# Reading a nanobody interface, one side chain at a time

The target is a DNA-binding response regulator from Comamonadaceae, possibly just one domain of it.

Target sequence: MTIRVFLVEDTHHLQNAIRDLLQSLGDFAVVSTARTEAEANLWLLDNPGGWDLAVIDLILEQGTGMGVIAKCRRSNDGGRVMIFSDYATPGIRRHCLGLGAHVTIAKTDVNVFMDYCAALAPAN

Starting nanobody (VHH): QLQLVESGGGLVQAGGSMRLSCAASRNVDIILMGWHRQAPGKQRELVANIIGDKTYYADSVKGRFTISRDNTKNTVYLQMNSLKVEDTAVYYCAAIPEGESHLYWGQGTQVTVSS

The predicted pose of the binder on its target:
Amino acid sequence: MTIRVFLVEDTHHLQNAIRDLLQSLGDFAVVSTARTEAEANLWLLDNPGGWDLAVIDLILEQGTGMGVIAKCRRSNDGGRVMIFSDYATPGIRRHCLGLGAHVTIAKTDVNVFMDYCAALAPAN
Amino acid sequence: QLQLVESGGGLVQAGGSMRLSCAASRNVDIILMGWHRQAPGKQRELVANIIGDKTYYADSVKGRFTISRDNTKNTVYLQMNSLKVEDTAVYYCAAIPEGESHLYWGQGTQVTVSS
Repeated sequence: MTIRVFLVEDTHHLQNAIRDLLQSLGDFAVVSTARTEAEANLWLLDNPGGWDLAVIDLILEQGTGMGVIAKCRRSNDGGRVMIFSDYATPGIRRHCLGLGAHVTIAKTDVNVFMDYCAALAPAN
Repeated sequence: QLQLVESGGGLVQAGGSMRLSCAASRNVDIILMGWHRQAPGKQRELVANIIGDKTYYADSVKGRFTISRDNTKNTVYLQMNSLKVEDTAVYYCAAIPEGESHLYWGQGTQVTVSS
């Protein structure tokens, strides 16, 4: 079973790097990307239930990733919301949890990202 | 209901400096404060943010602009040095209070850099 990933990241090179990491795990496919909060929220509105995991950067050129979290919950309450950001401080982790994110992972912690994603793969 | 009030804009010569200020209307914990700008005919773009204790700068302003907050964390400043004509824009303060997810916006302050 393939886990459908919605990726919110404004850097094209980093989008490709994240896509490559997910491909290396198998069982993952990036079904869409967004570079702004507005693009992300439009896609989520247009594609209810169309994703399983959202990977969201907090800093975007336009808008913030914080504004995407609640829309993810409305789009698919059964989906998982990951914040993947250079700004994953303890205060930010608590704040994003309160908004509805399930996990906040620092971009420097690639092993944590990979372990979390691997654990999402469907059991048998 | 959070109001943000910018001040400090105006006319400045290229190469000059200017400091913008933004004060929040109530004394609440703010998780994100920052500055955006919009030049005529262009989209609004992020200039700088403070998120917790970390800062972010757009590439176009790195080394020239400095964002800071006061001790109460309810006022944010943008020190703009080595100003260029292309920095001409309306500058907007933006903030996300603790527990909320959407940016509140100020009314904007005009910065005009003349050659």

The site combines helical target residues, including Met66, Gly67, Gly91, Ile92, His95 and Leu99, with loop residues such as Ile59, Gln62, Thr64, Tyr87 and Thr89. Numbering runs sequentially along each chain and follows no antibody scheme.

All structures and effects on binding here are a prediction model's plausible guesses, not measurements. Each variant is compared with the parent sequence, the best design so far, and a change carries forward only if it improves on that parent.

## 1. Gly99 to Phe

Changing Gly99 to Phe in the binder's CDR3 loop is computed to be unfavorable. The glycine backbone hydrogen-bonds to target His95, whereas the variant has no reliably predicted binding position. A bulky ring may not suit this turn.

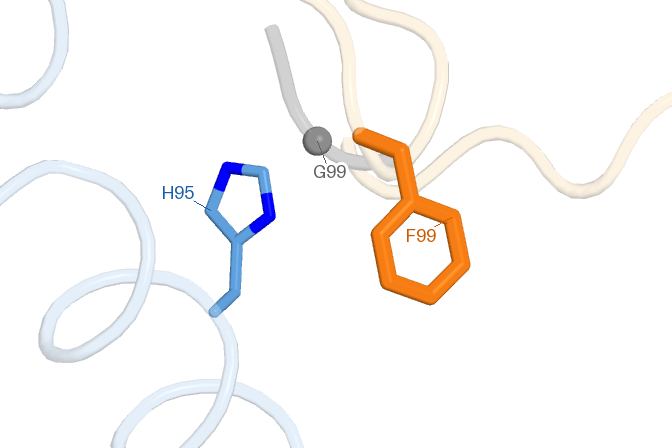
Gly99 to Phe overlaid on the parent pose near target His95, with the old residue gray, the new one orange and the target blue. Throughout, dashed lines are the polar contacts of just the one model drawn; the text counts only contacts that most of the models share.

## 2. Thr55 to Lys

Thr55 to Lys, in CDR2, is disfavored by the calculation. Threonine only grazes target Tyr87, yet with lysine the binder's placement becomes uncertain. So slight a contact does not explain the result.

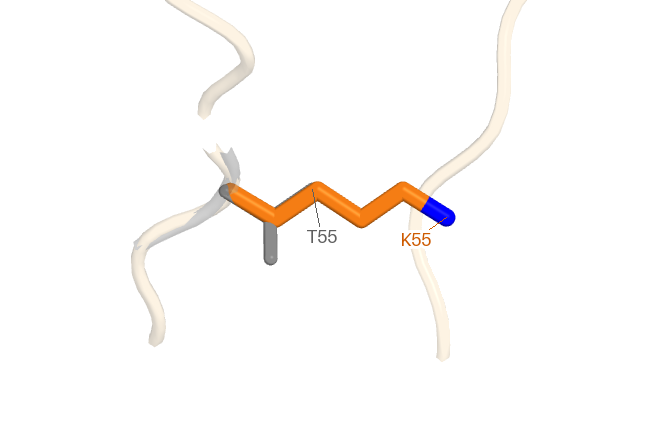
Thr55 to Lys on the parent pose, with no target residue near enough to draw.

## 3. Tyr56 to Glu

Changing CDR2's Tyr56 to Glu underperforms in silico. Tyrosine rests against target Ile59, and no dependable complex emerges with glutamate. A charged group is probably a poor partner for that hydrocarbon side chain.

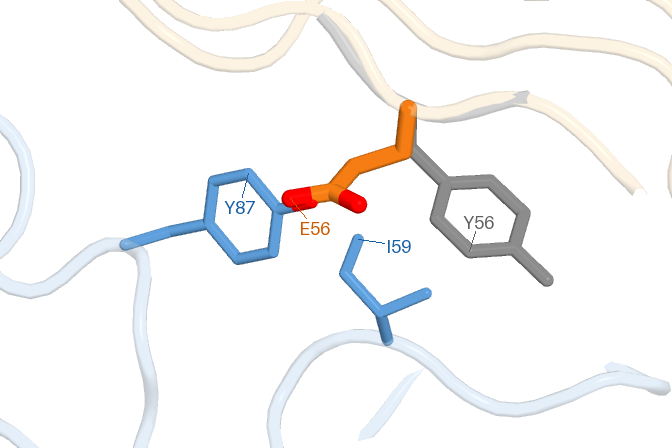
Tyr56 to Glu on the parent pose, beside target Ile59 and Tyr87.

## 4. Tyr56 to Asp

Tyr56 to Asp is computed to be unfavorable. The ring that covers target Ile59 is gone, and the docking is unresolved. Aspartate presumably combines glutamate's mismatched charge with an even shorter reach.

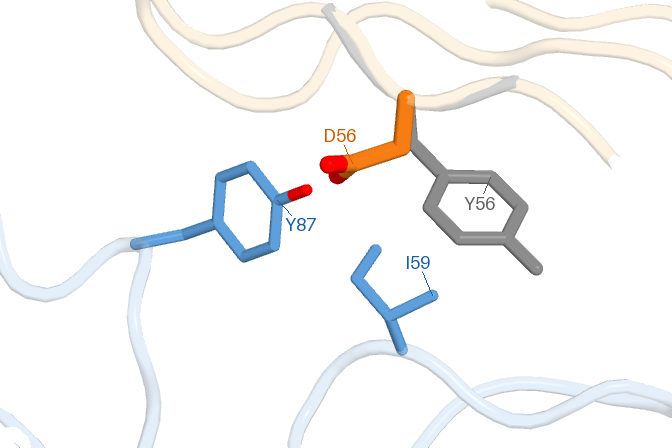
Tyr56 to Asp on the parent pose, beside target Ile59 and Tyr87.

## 5. Tyr56 to Phe

The calculation disfavors Tyr56 to Phe. Phenylalanine lacks only the hydroxyl and could in principle still cover target Ile59, but the binder is no longer placed reliably. The contacts offer no clear reason.

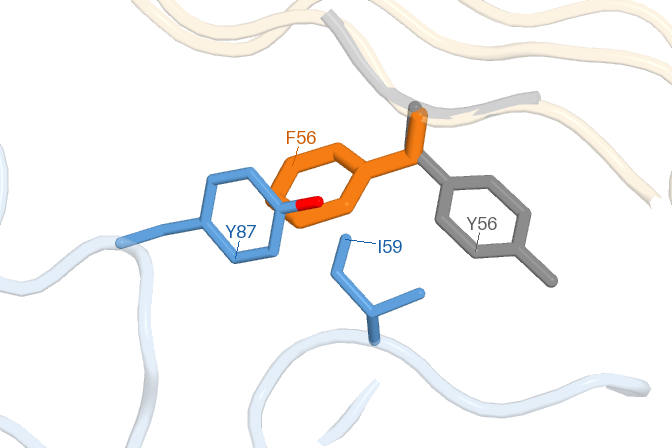
Tyr56 to Phe on the parent pose, beside target Ile59 and Tyr87.

## 6. Gly52 to Thr

In CDR2, Gly52 to Thr underperforms in silico. Glycine just brushes target Ile92, while threonine leaves the complex ill-defined. A side chain that branches right beside the backbone may fit awkwardly here.

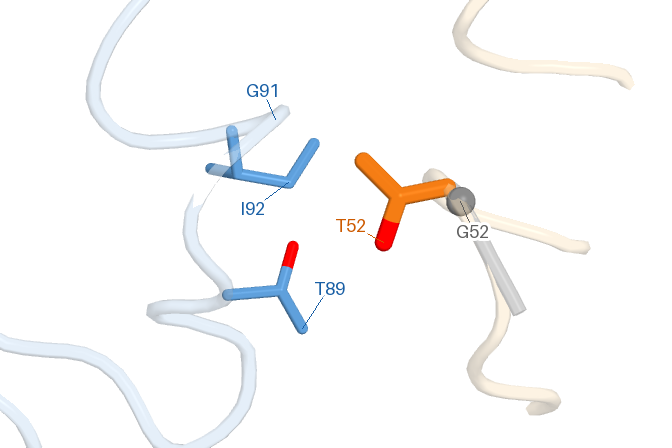
Gly52 to Thr on the parent pose, with target Thr89, Gly91 and Ile92.

## 7. Ser101 to Tyr

Ser101 to Tyr, in CDR3, is disfavored by the calculation. Serine lies against target Leu99 and shares a backbone-to-backbone hydrogen bond with target Gly67. Tyrosine yields no trustworthy arrangement, perhaps because its ring obstructs that close approach.

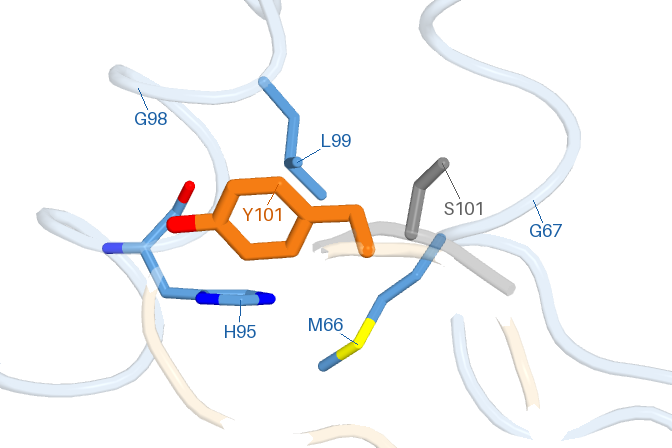
Ser101 to Tyr on the parent pose, among target Met66, Gly67, His95 and Leu99.

## 8. Ser101 to Thr

Changing Ser101 to Thr is computed to be unfavorable. Serine's contacts with target Gly67 and Leu99 give way to an uncertain placement. The extra methyl group may crowd the backbone hydrogen bond.

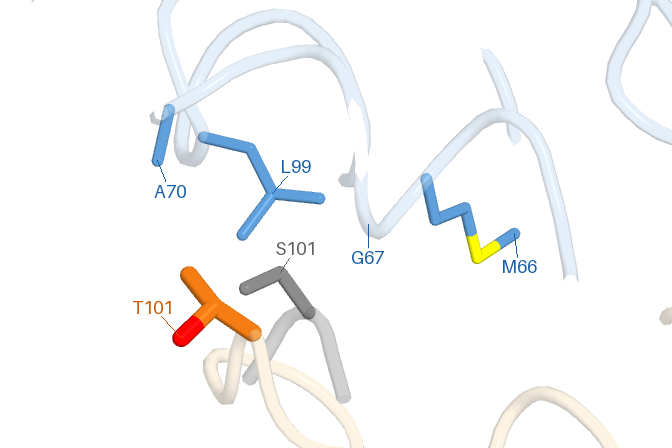
Ser101 to Thr on the parent pose, among target Met66, Gly67, Ala70 and Leu99.

## 9. Ile96 to Leu

Ile96 to Leu, in CDR3, underperforms in silico. Isoleucine nestles against target Thr64 and Met66, but its isomer gives no convincing complex. Both are hydrophobic, so shape seems to matter.

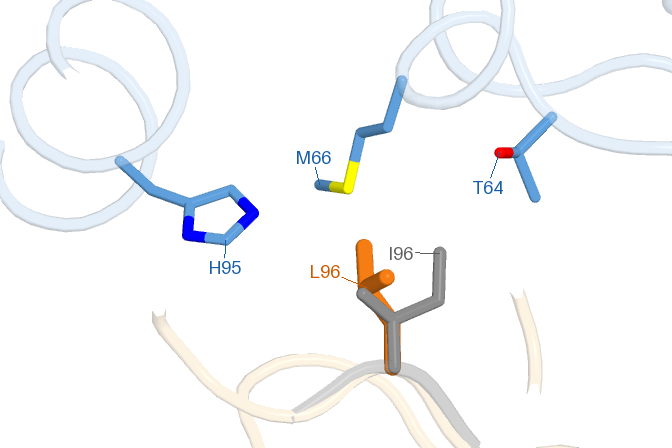
Ile96 to Leu on the parent pose, near target Thr64, Met66 and His95.

## 10. Gly99 to Ser

The calculation disfavors Gly99 to Ser. The parent's backbone bond to target His95 can no longer be assigned, because the docking is doubtful. With both small and large replacements faring worse, the loop may need a conformation that glycine adopts most easily.

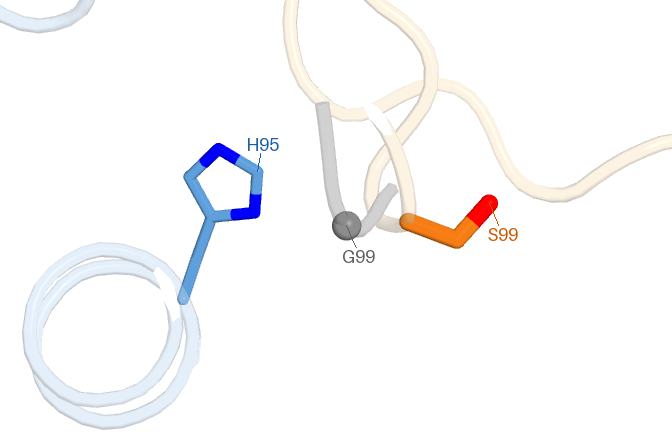
Gly99 to Ser on the parent pose, next to target His95.

## 11. Ile96 to Thr

Ile96 to Thr is computed to be unfavorable. Threonine keeps isoleucine's branching but is smaller and more polar, and the resulting pose is unreliable. It probably offers too little nonpolar surface to target Thr64 and Met66.

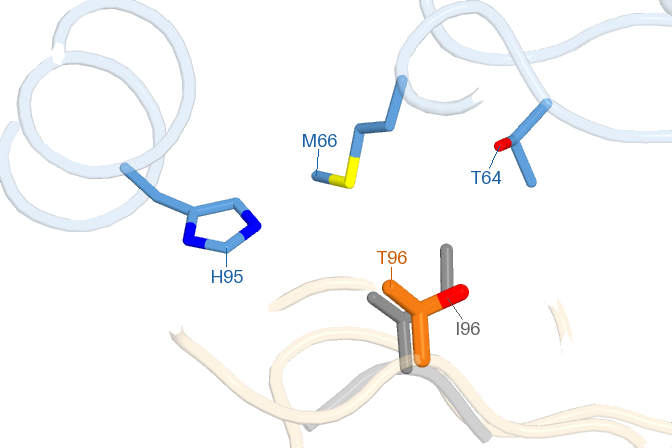
Ile96 to Thr, with target Thr64, Met66 and His95.

## 12. Tyr56 to Met

Tyr56 to Met is computed to be roughly neutral, so the parent sequence keeps tyrosine. Methionine preserves the contact with target Ile59 and also leans on target Tyr87. A ring thus appears dispensable, although the phenylalanine result suggests that hydrophobicity alone is not enough.

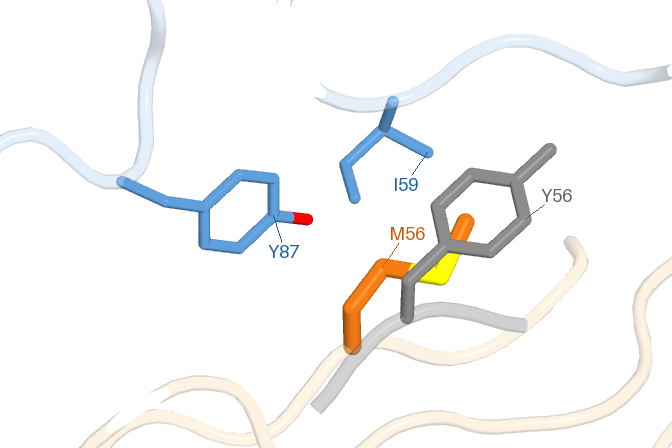
Tyr56 to Met, with target Ile59 and Tyr87.

## 13. Ser101 to Glu

Changing Ser101 to Glu underperforms in silico. Where serine meets target Gly67 and Leu99, glutamate leaves the binder without a settled position. Its longer side chain may be hard to accommodate.

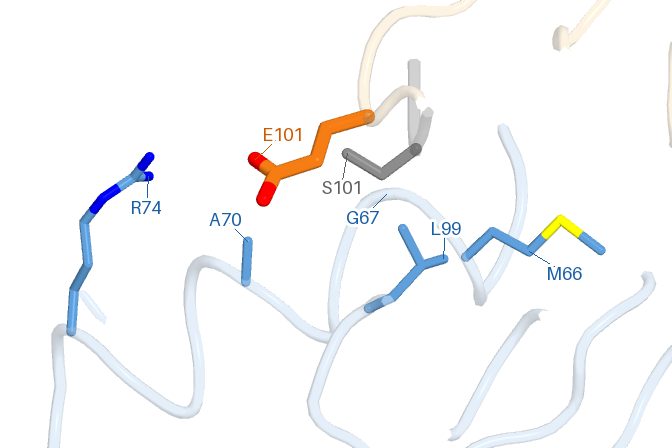
Ser101 to Glu on the parent pose, among target Met66, Gly67, Arg74 and Leu99.

## 14. Gly52 to Asp

Gly52 to Asp is favored by the calculation and joins the parent sequence. In place of glycine's glancing contact with target Ile92, aspartate sits against target Thr89 and hydrogen-bonds to both that residue and the backbone of target Gly91.

Its short carboxylate probably anchors CDR2 near the start of a target helix, where backbone NH groups often lack partners. Threonine may not have the geometry or charge to do the same.

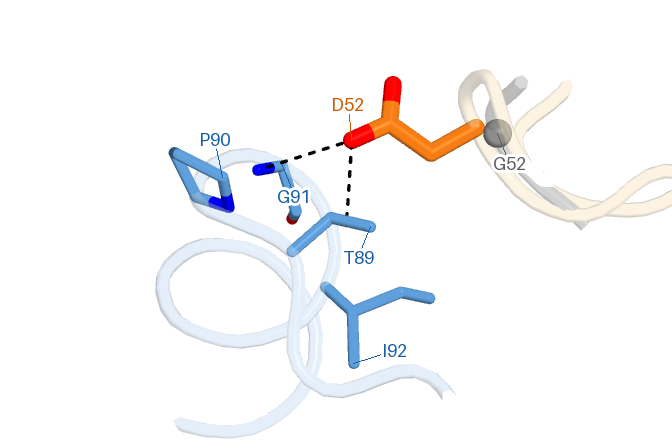
Gly52 to Asp, with target Thr89, Pro90, Gly91 and Ile92.

## 15. Glu98 to Asn

Glu98 to Asn, in CDR3, is computed to be strongly unfavorable. In the parent sequence, now carrying Asp52, glutamate forms a salt bridge with target Arg94 and a hydrogen bond with target His95. Asparagine gives no credible docking, plausibly because it loses both charge and reach. Glu98 stays.

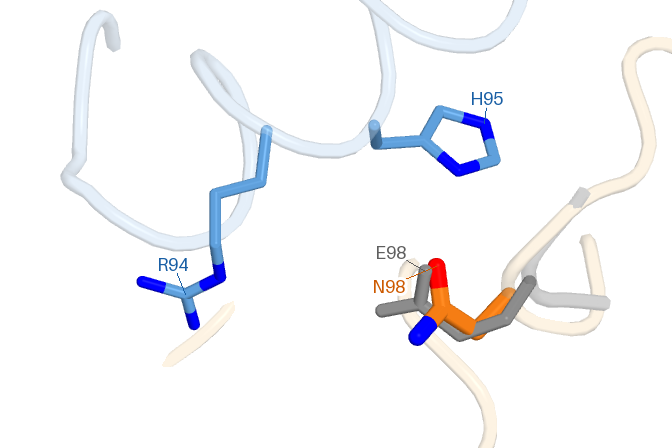
Glu98 to Asn, with target Arg94 and His95.

## 16. Ser101 to Asp

Ser101 to Asp outperforms the parent sequence in silico and is kept. Aspartate retains the backbone bond to target Gly67 and the packing against target Leu99, while losing the contact serine makes with target Met66 in this parent.

These contacts do not explain the gain. Compactness may help, but tyrosine, threonine and glutamate appear here only without Asp52, so the comparison is imperfect.

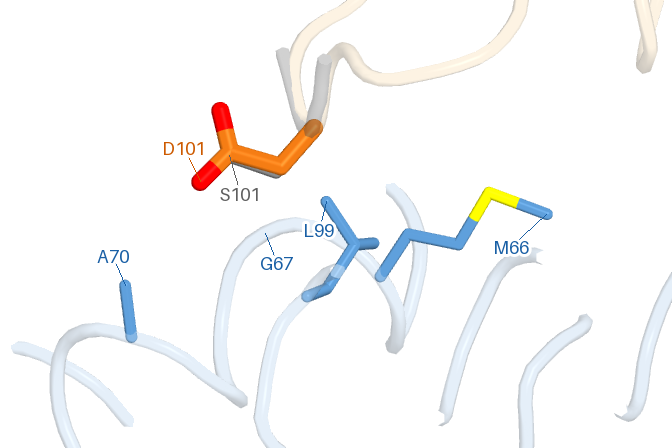
Ser101 to Asp, with target Met66, Gly67, Ala70 and Leu99.

## 17. Leu103 to Glu

Leu103 to Glu, in CDR3, is computed to be favorable and carries forward. Leucine presses against target Thr64, which glutamate only skims. Elsewhere, a close approach between binder Glu45 and target Glu61 disappears. Relief of that repulsion may contribute, though the link is indirect.

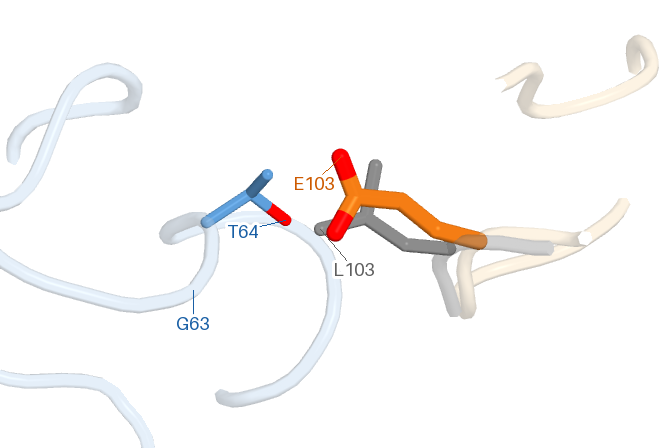
Leu103 to Glu, with target Gly63 and Thr64.

## What this target wants from a binder

The best design combines Gly52 to Asp, Ser101 to Asp and Leu103 to Glu. It far outperforms the start in silico, and its interface is predicted with confidence.

Final sequence: QLQLVESGGGLVQAGGSMRLSCAASRNVDIILMGWHRQAPGKQRELVANIIDDKTYYADSVKGRFTISRDNTKNTVYLQMNSLKVEDTAVYYCAAIPEGEDHEYWGQGTQVTVSS

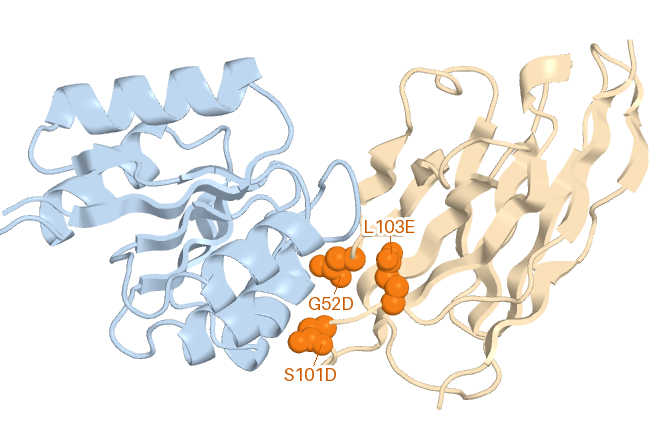
The final complex, with the target pale blue, the binder pale orange and the changed side chains as orange spheres.

The predictions favor a hydrophobic center. In the final model, binder Ile31 and Ile51 meet target Ile92, binder Ile51 and Tyr56 cover target Ile59 and Tyr87, and binder Ile96 rests on target Met66. Position 96 does better with isoleucine than with leucine or threonine. Position 56 accepts tyrosine or methionine, while acids and phenylalanine are disfavored.

Around that center, the calculations favor well-placed acids on the binder: Asp52 for hydrogen bonds to target Thr89 and Gly91, Asp101 beside target Leu99, and Glu103. They also strongly prefer Glu98 to asparagine, although its salt bridge is not among the final model's main contacts.

Backbone bonds complete the modelled interface, linking binder Arg44 to target Gln62, and binder Gly99 and Glu100 to target His95. The predictions favor keeping glycine at binder position 99 and avoiding threonine at 52, lysine at 55, and tyrosine, threonine or glutamate at 101.